Q: What makes a better minibinder against this TIGR04376 family protein from Synechococcus?

Target: MESSWWQRLEQELEQQFDRFLSDHPNQKELLDQEHFNEQQRRKHHRLLTIDQEAQDLRQRLLKLSKEISAWSERVGRARTAGAHDLAGRAESHLSHLMGQGRAQWQALAALGEEAKQLKQELAAAKQPPKTTTGKAADLEDAWQRFEAEQELDELRRRKS

Starting binder: MSIDEEVEATLKFLEPLRKYIGLSPEQVEEIRRSLRAMFSDDDDEDSEEAIAAGAALLFEPLA

Folding the sequences together gives this model.
């Protein structure tokens, strides 16, 4: 219903920031470089997390492998003893364990696919266009200069 | 860990299941290829088939 005046203010601030960056080409380049570097750090962090998740899945596969082996022996013992109701219930549990195995196998494959995509994205970006300046400090300086210019403009409007 | 190390670690973790099924050395190599396809940088049709073949060898027709 109401176009939020807050949304209009936010758009105006974004436009002023964009104009500031146009007037300061070195600062815009530094900001773009920092955004790129942050995205690359996030991708590397996700790769480490994927490695841990894959390790957890391998541990679950080990536990599942032991359970499948144990329950398969129980089915055999129940059948040999003629305990057919018990054998049937053990077979149902074994079937459930096999289904869990497939799900964990598919989860492991999904992690591998995500890792492959991240590695390809990181490899494609190994040669970014760049400068070798103090990136985080320069970005902080640019942001502070932008805020200082906005504060001065506001003070001028108030004294008018 | 390298791809080869992850593949061998996972094969070792699956040893009780491999023993239960009675997999031949040729079938173990099929599973190794399946695991390698999961973490390989290759993205072709043979990789998807290898992954599916590993699941079929380990986890019966419910797959």
């Amino acid at each position: 219903m109401e176009s939020s005046w807050w949304q209009r203010l936010e758009q105006e601030l974004e436009q002023q920031f964009d104009r500031f960056l146009s007037d300061h080409p070195n600062q815009k380049e530094l900001l773009d470089q920092e955004h790129f570097n942050e995205q690359q750090r996030r991708k590397h962090h996700r790769l480490l997390t994927i490695d841990q998740e894959a390790q957890d899945l391998r541990q679950r596969l080990l536990k599942l492998s032991k359970e499948i082996s144990a329950w398969s022996e129980r089915v055999g013992r129940a059948r040999t003893a003629g305990a057919h109701d018990l054998a049937g219930r053990a077979e149902s549990h074994l079937s459930h364990l096999m289904g869990q195995g497939r799900a964990q196998w598919q989860a492991l494959a999904a992690l591998g696919e995500e890792a492959k995509q991240l590695k390809q994205e990181l490899a494609a970006a190994k040669q970014p266009p760049k400068t070798t300046t103090g990136k985080a400090a320069d970005l902080e300086d640019a942001w502070q200069r932008f805020e200082a210019e906005q504060e001065l403009d506001e003070l001028r409007r108030r004294k008018s | 860990m390298s791809i080869d190390e992850e593949v061998e670690a996972t094969l070792k973790f699956l040893e009780p299941l491999r023993k239960y099924i009675g997999l031949s050395p040729e079938q173990v190599e099929e599973i190794r290829r399946s695991l390698r396809a999961m973490f390989s940088d290759d993205d072709d049709e043979d990789s998807e088939e290898a992954i599916a073949a590993g699941a079929a060898l380990l986890f019966e027709p419910l797959a």

Where do the two meet?

A: The binder's three helices lie against a helical site. Helix 1 follows the target from Arg58 to Ser72, helices 2 and 3 gather around target Trp105, and the loop between them reaches target Lys116. Every structure and binding outcome here is a computer prediction, not a measurement.

Q: With the starting binder as the reference, what does Tyr20→Arg do?

A: Tyr20, on helix 1, rests against target Ser72. The mutant is predicted to bind more weakly. It cannot be placed reliably on the target, so the contacts offer no explanation.

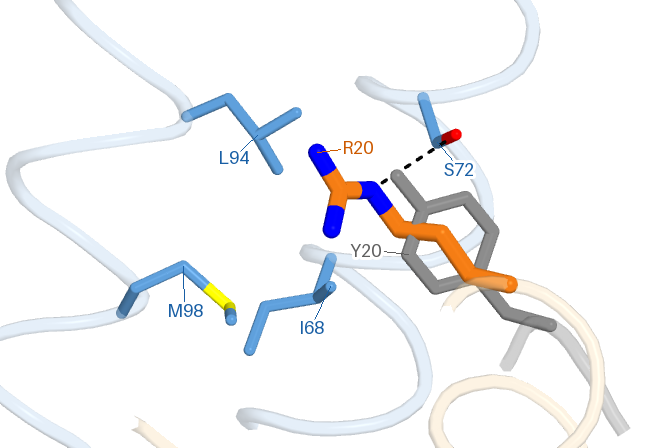
Tyr20→Arg near target Ile68 and Ser72, with the old side chain gray, the new one orange and target residues blue. Each close-up shows one of several predicted models, with close polar atoms joined by dashes; the text goes by what most predictions agree on, which may be fewer bonds.

Q: What about Phe13→Gly?

A: Phe13, also on helix 1, lies across target Arg58, Gln59 and Leu62. The mutant comes out ahead in the prediction and becomes the reference. Glycine only grazes target Leu62 and Ser65, but binder Leu14 now meets target Leu62, and the binder's own Leu62 reaches target Met98. Removing the ring may let the helices settle together more comfortably.

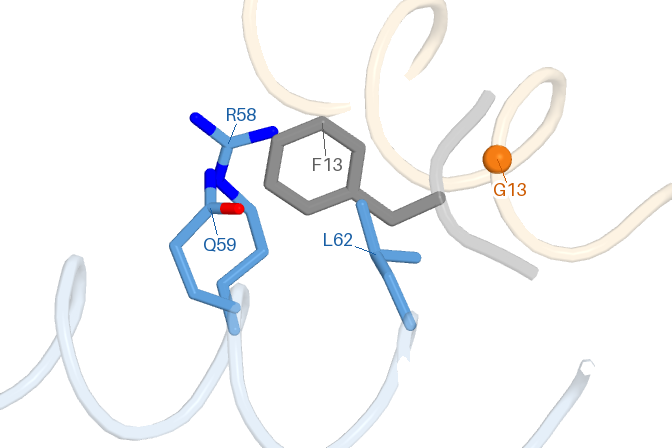
Phe13→Gly beside target Arg58, Gln59 and Leu62.

Q: And Phe59→Tyr, on helix 3?

A: Phe59 sits among target Leu61, Ile68, Gly101, Arg102 and Trp105, with a backbone hydrogen bond to Arg102. Tyrosine is strongly disfavored by the calculation, and no dependable complex emerges. Its hydroxyl would probably have to shed water in a largely nonpolar pocket without finding a partner.

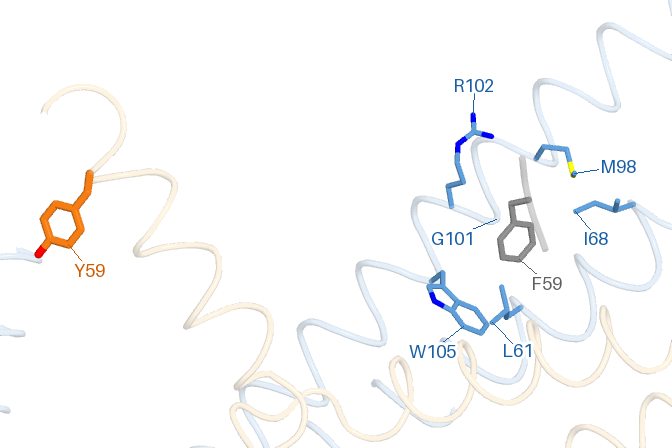
Phe59→Tyr, overlaid on the reference pose, among target Leu61, Ile68 and Trp105.

Q: How does Leu14→Ser fare?

A: Leu14, on helix 1, touches target Leu62. Predicted binding is much weaker, and the binder's position becomes uncertain. Small, polar serine likely cannot replace the hydrophobic contact between the leucines.

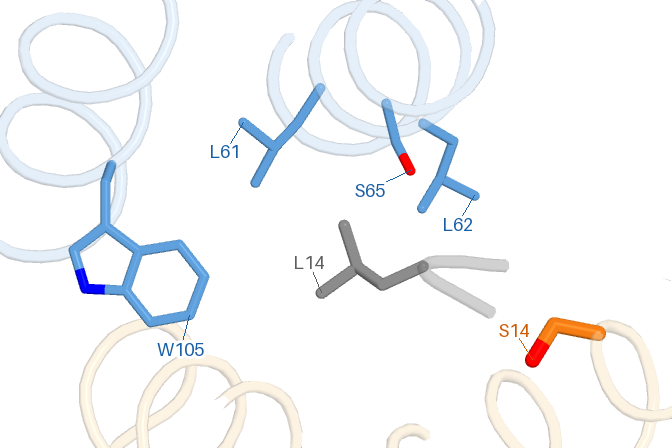
Leu14→Ser, overlaid on the reference pose, near target Leu61 and Leu62.

Q: What happens with Leu58→Lys?

A: Leu58, on helix 3, leans on target Trp105. This mutant comes out far behind in the prediction, with no clear placement. Lysine presumably brings a charge where the indole ring is better served by a branched hydrocarbon.

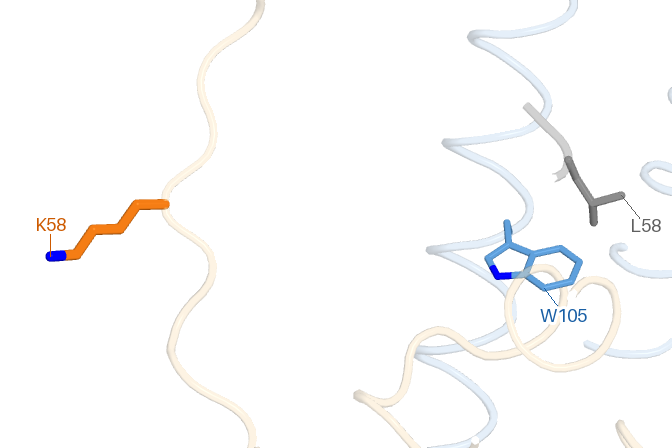
Leu58→Lys, overlaid on the reference pose, beside target Trp105.

Q: And Leu14→Gln?

A: This again replaces the leucine against target Leu62. The calculation strongly disfavors it and leaves the arrangement unresolved. Glutamine is much nearer leucine's size than serine is, so together the mutants suggest that the position needs nonpolar character as well as any bulk.

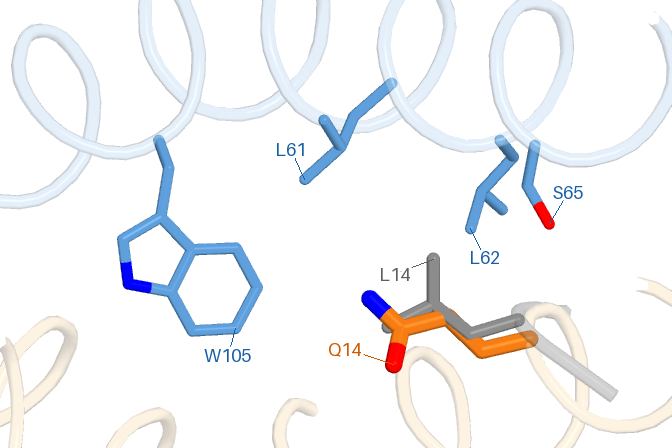
Leu14→Gln, overlaid on the reference pose, near target Leu61 and Leu62.

Q: What does Leu17→Gln do?

A: Leu17, a turn further along helix 1, contacts target Ser65 and Ile68, with a backbone hydrogen bond to Ser65. The mutant is predicted to bind far more weakly and has no trustworthy pose. Glutamine keeps the same backbone, so the likelier cost is a polar amide next to Ile68.

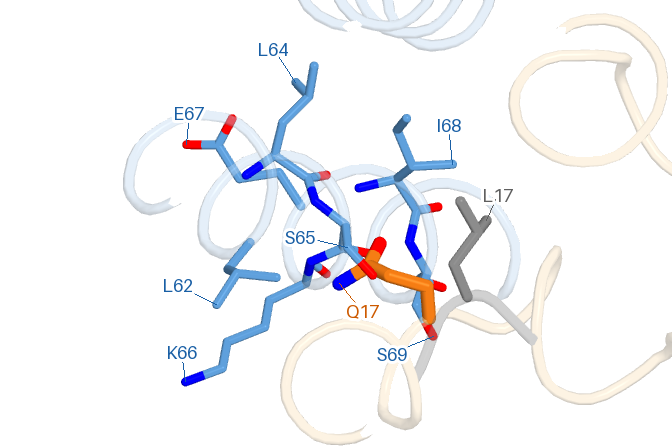
Leu17→Gln, overlaid on the reference pose, near target Ser65 and Ile68.

Q: How about Thr10→Ser?

A: Thr10, on helix 1, lies against target Arg58. Serine falls far behind in the prediction, without a settled complex. It keeps the hydroxyl but lacks the methyl group, which may be what fits against the arginine's hydrocarbon stem.

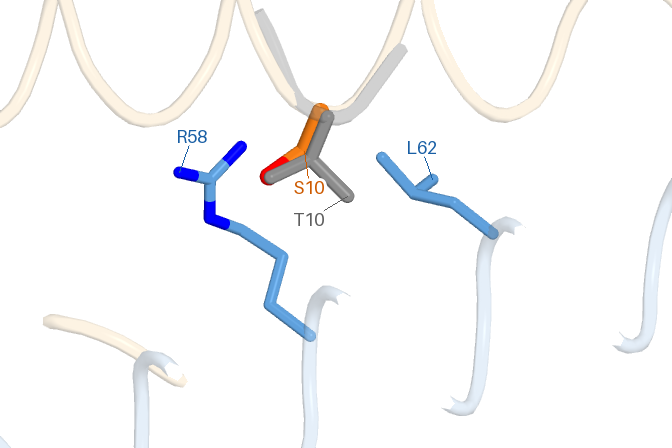
Thr10→Ser, overlaid on the reference pose, near target Arg58 and Leu62.

Q: And Tyr20→Lys?

A: In the reference, Tyr20 touches target Ser72 and hydrogen-bonds to its backbone. The mutant is predicted to bind much more tightly, making Phe13→Gly + Tyr20→Lys the reference. Lys20 lies against target Ser72 and Glu73. Elsewhere, binder Phe39 gains target Leu111, binder Phe59 gains target Met98, and binder Asp43 forms a salt bridge with target Lys116. Some helix 1 contacts loosen, including that of Thr10 with target Arg58.

A positive charge near Glu73 may help, but charge cannot be the whole reason, since arginine was disfavored here. Lysine's slimmer tip could matter, as could the fact that the arginine mutant still carries Phe13.

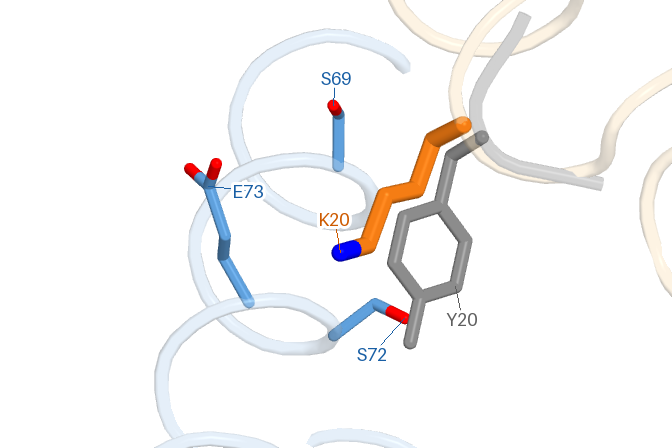
Tyr20→Lys beside target Ser69, Ser72 and Glu73.

Q: What comes of Thr10→Asp?

A: Thr10 now only brushes target Arg58 and Leu62. Aspartate is heavily disfavored by the calculation despite the nearby arginine, and no reliable pose results. Such light contacts explain little, though aspartate, like serine, lacks threonine's methyl group.

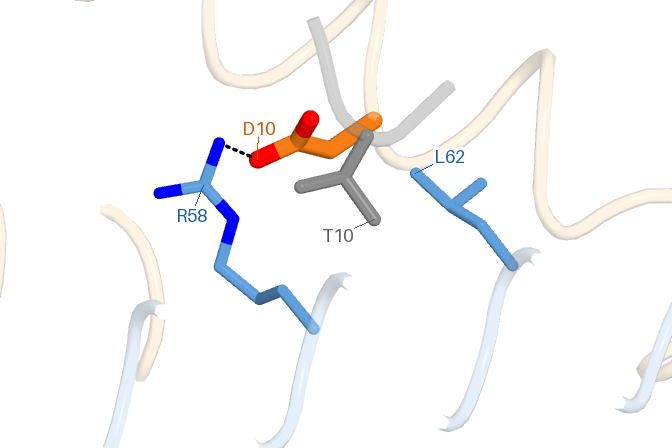
Thr10→Asp near target Arg58 and Leu62.

Q: What about Glu6→Gln?

A: Glu6, early in helix 1, rests on target Arg58 and forms a salt bridge with it. The calculation favors the mutation, which joins the other two in the reference. Gln6 stays against Arg58 and hydrogen-bonds to it. Target Lys116 gains a backbone hydrogen bond with binder Ala37 and loses its salt bridge with binder Asp43. In the starting complex Glu6 is close to target Asp51, so a neutral amide may avoid repulsion while still engaging the arginine.

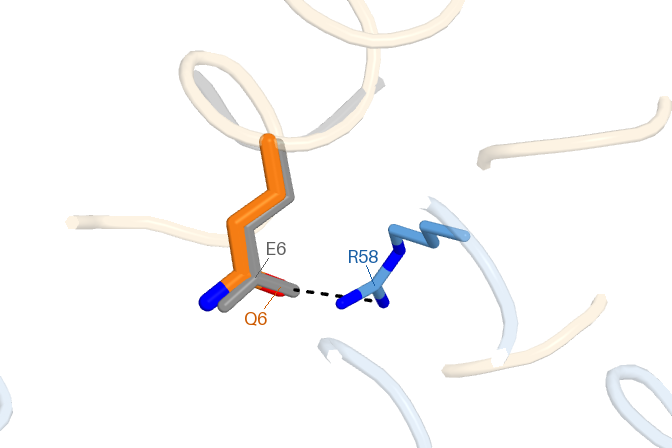
Glu6→Gln beside target Arg58.

Q: How does Asp41→Gly fare?

A: Asp41, in the loop after helix 2, makes a salt bridge with target Lys119. The mutant is predicted to bind much more weakly, and its placement is unclear. Glycine removes the charge pair and probably makes the loop floppier too.

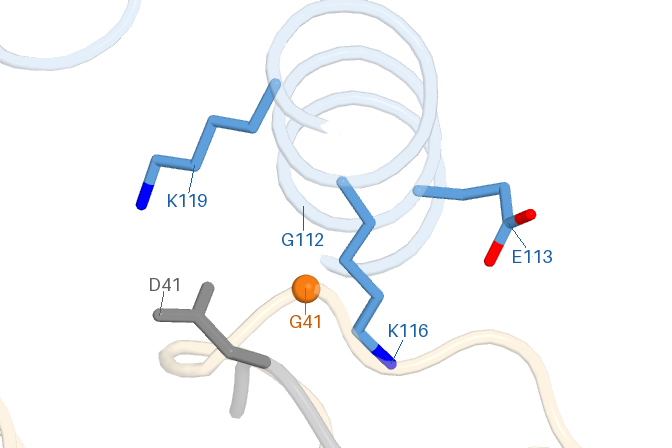
Asp41→Gly, overlaid on the reference pose, near target Lys116 and Lys119.

Q: And Phe39→Val?

A: Phe39, on helix 2, fills the space among target Ala54, Leu108, Leu111 and Gly112. Valine comes out far behind in the prediction, with no well-defined complex. Although hydrophobic, it is probably too short to reach into the hollow left by the small alanine and glycine.

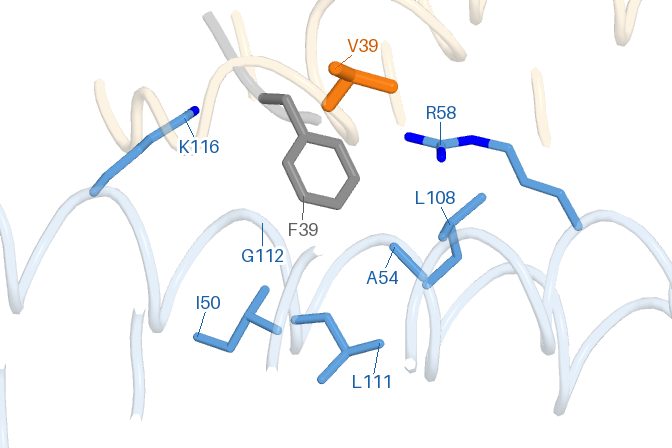
Phe39→Val, overlaid on the reference pose, among target Ala54, Leu108, Leu111 and Gly112.

Q: What does Leu35→Phe do?

A: Leu35, on helix 2, sits against target Trp105. The calculation strongly disfavors phenylalanine and yields no convincing arrangement. A larger, rigid ring may crowd the binder side chains already surrounding the tryptophan.

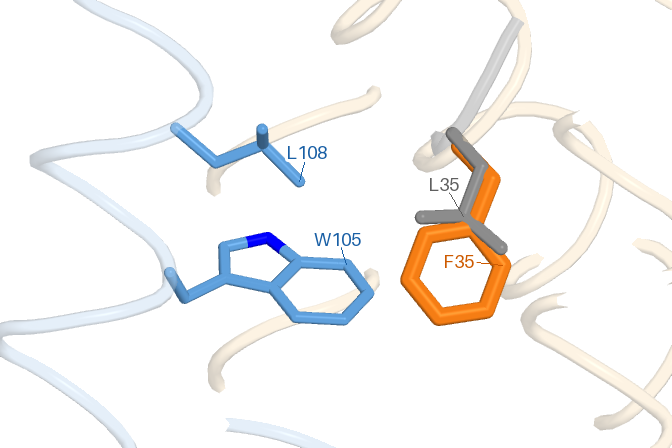
Leu35→Phe, overlaid on the reference pose, near target Trp105 and Leu108.

Q: How about Phe39→Gln?

A: This replaces the ring lodged among target Ala54, Leu108, Leu111 and Gly112. Binding is predicted to be far weaker. The binder shifts, Gln39 merely skims target Arg58, binder Gln6 no longer rests on that arginine, and binder Ala37 loses its hydrogen bond to target Lys116. Taken with valine, this suggests that the hollow needs both reach and a nonpolar surface.

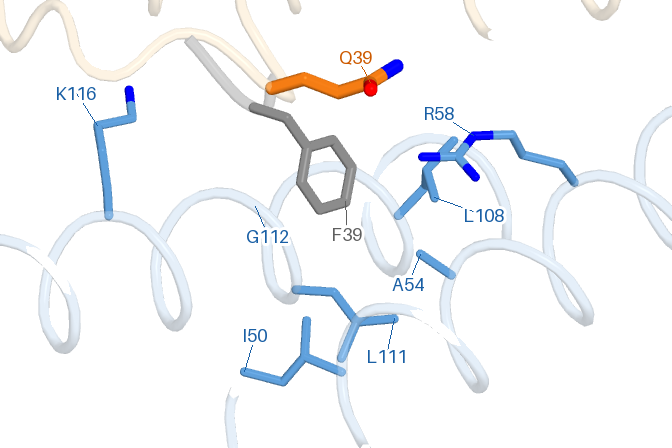
Phe39→Gln with target Ala54, Arg58, Leu108 and Leu111.

Q: What happens with Pro61→Gln?

A: Pro61, in the binder's tail, makes only glancing contact with target Arg102. The mutant lands far behind in the prediction and cannot be positioned with confidence. That contact hardly explains the result; proline's rigidity may help shape the chain just beyond Phe59.

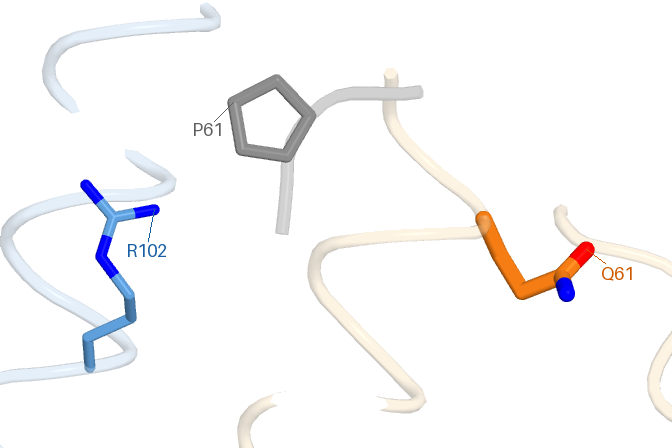
Pro61→Gln, overlaid on the reference pose, near target Arg102.

Q: And Leu58→Arg?

A: Leu58 still lies on target Trp105. Arginine is strongly disfavored by the calculation, leaving the pose in doubt. Cations can pair well with aromatic rings, but the lysine and arginine mutants both point to a need for compact hydrophobic contact here.

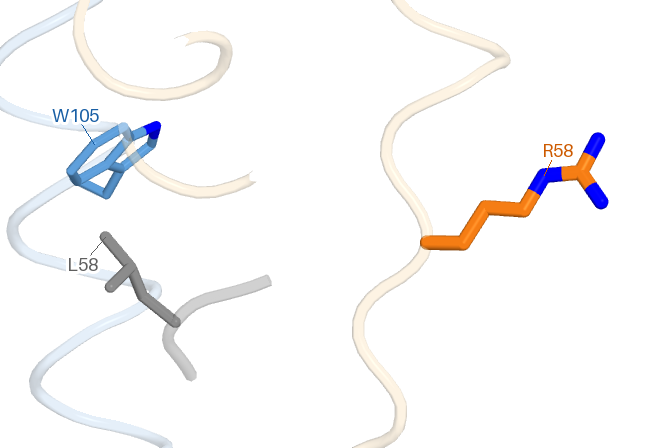
Leu58→Arg, overlaid on the reference pose, beside target Trp105.

Q: What does Phe59→Tyr do in the present reference?

A: Phe59 occupies the same pocket, now touching target Met98 as well. Once more the mutant is predicted to bind far more weakly, with no secure placement. The same result in two backgrounds suggests that the pocket itself is unsuited to the hydroxyl.

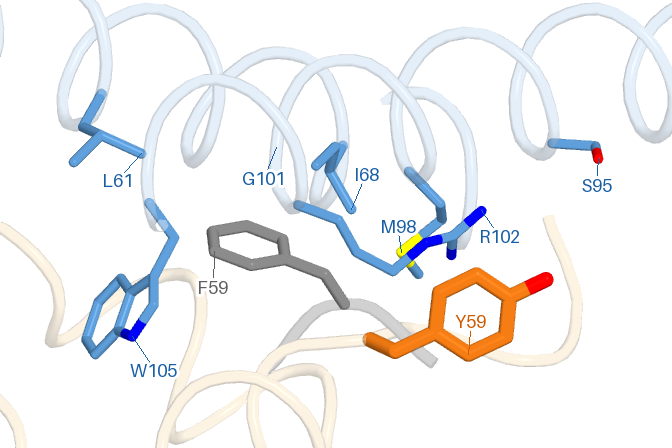
Phe59→Tyr, overlaid on the reference pose, among target Leu61, Ile68, Met98 and Trp105.

Q: What about Gly13→Asn?

A: Gly13 lightly touches target Leu62 and Ser65. Asparagine comes out far behind in the prediction, and its contacts are uncertain. Glycine outranks both phenylalanine and asparagine, perhaps because having no side chain permits a close approach. A polar amide beside Leu62 could add a further cost.

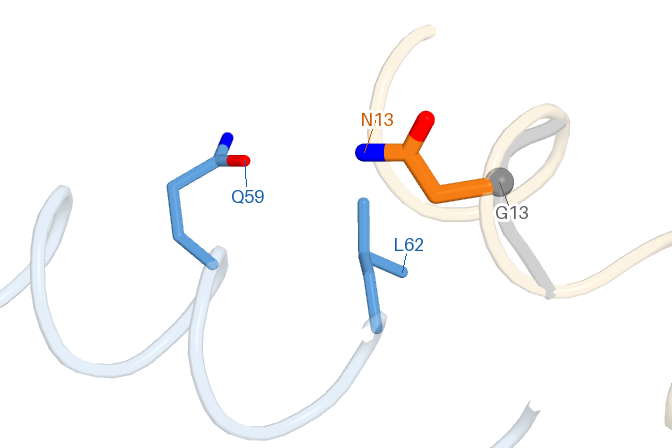
Gly13→Asn, overlaid on the reference pose, near target Gln59 and Leu62.

Q: Which design ranks highest overall?

A: The binder carrying Glu6→Gln + Phe13→Gly + Tyr20→Lys, which is predicted to bind much more tightly than the start and has a confidently modelled interface.

Its sequence: MSIDEQVEATLKGLEPLRKKIGLSPEQVEEIRRSLRAMFSDDDDEDSEEAIAAGAALLFEPLA

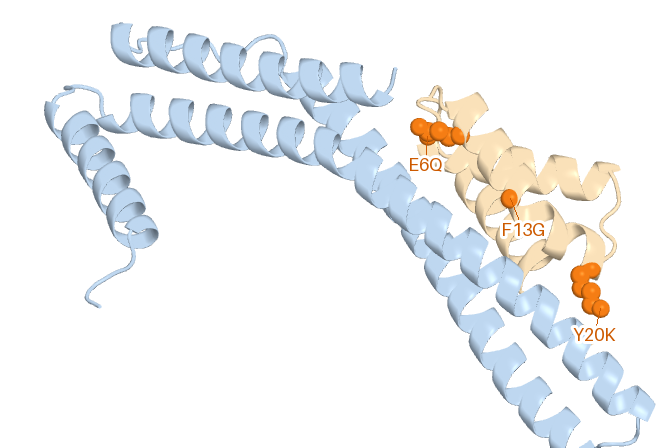
The whole final complex, with the target pale blue, the binder pale orange and the changes Glu6→Gln + Phe13→Gly + Tyr20→Lys as orange spheres.

Q: So what does this target want from a binder?

A: The predictions favor a closely fitted hydrophobic core. Binder Leu35, Met38, Ala55, Leu58 and Phe59 surround target Trp105, Phe39 fills the hollow by target Ala54 and Gly112, and Leu14 and Leu17 cover target Leu62 and Ile68. Glycine is preferred at binder position 13. At the edges, they favor polar partners: Gln6 for target Arg58, Lys20 near target Glu73, and Asp41 for target Lys119. They also favor keeping binder Thr10 and Pro61, for less evident reasons.

They disfavor polar or charged replacements at binder positions 14, 17, 39 and 58, and even an added hydroxyl at 59. Shape appears to count as well, since nonpolar replacements fall behind when smaller at 39 or bulkier at 35.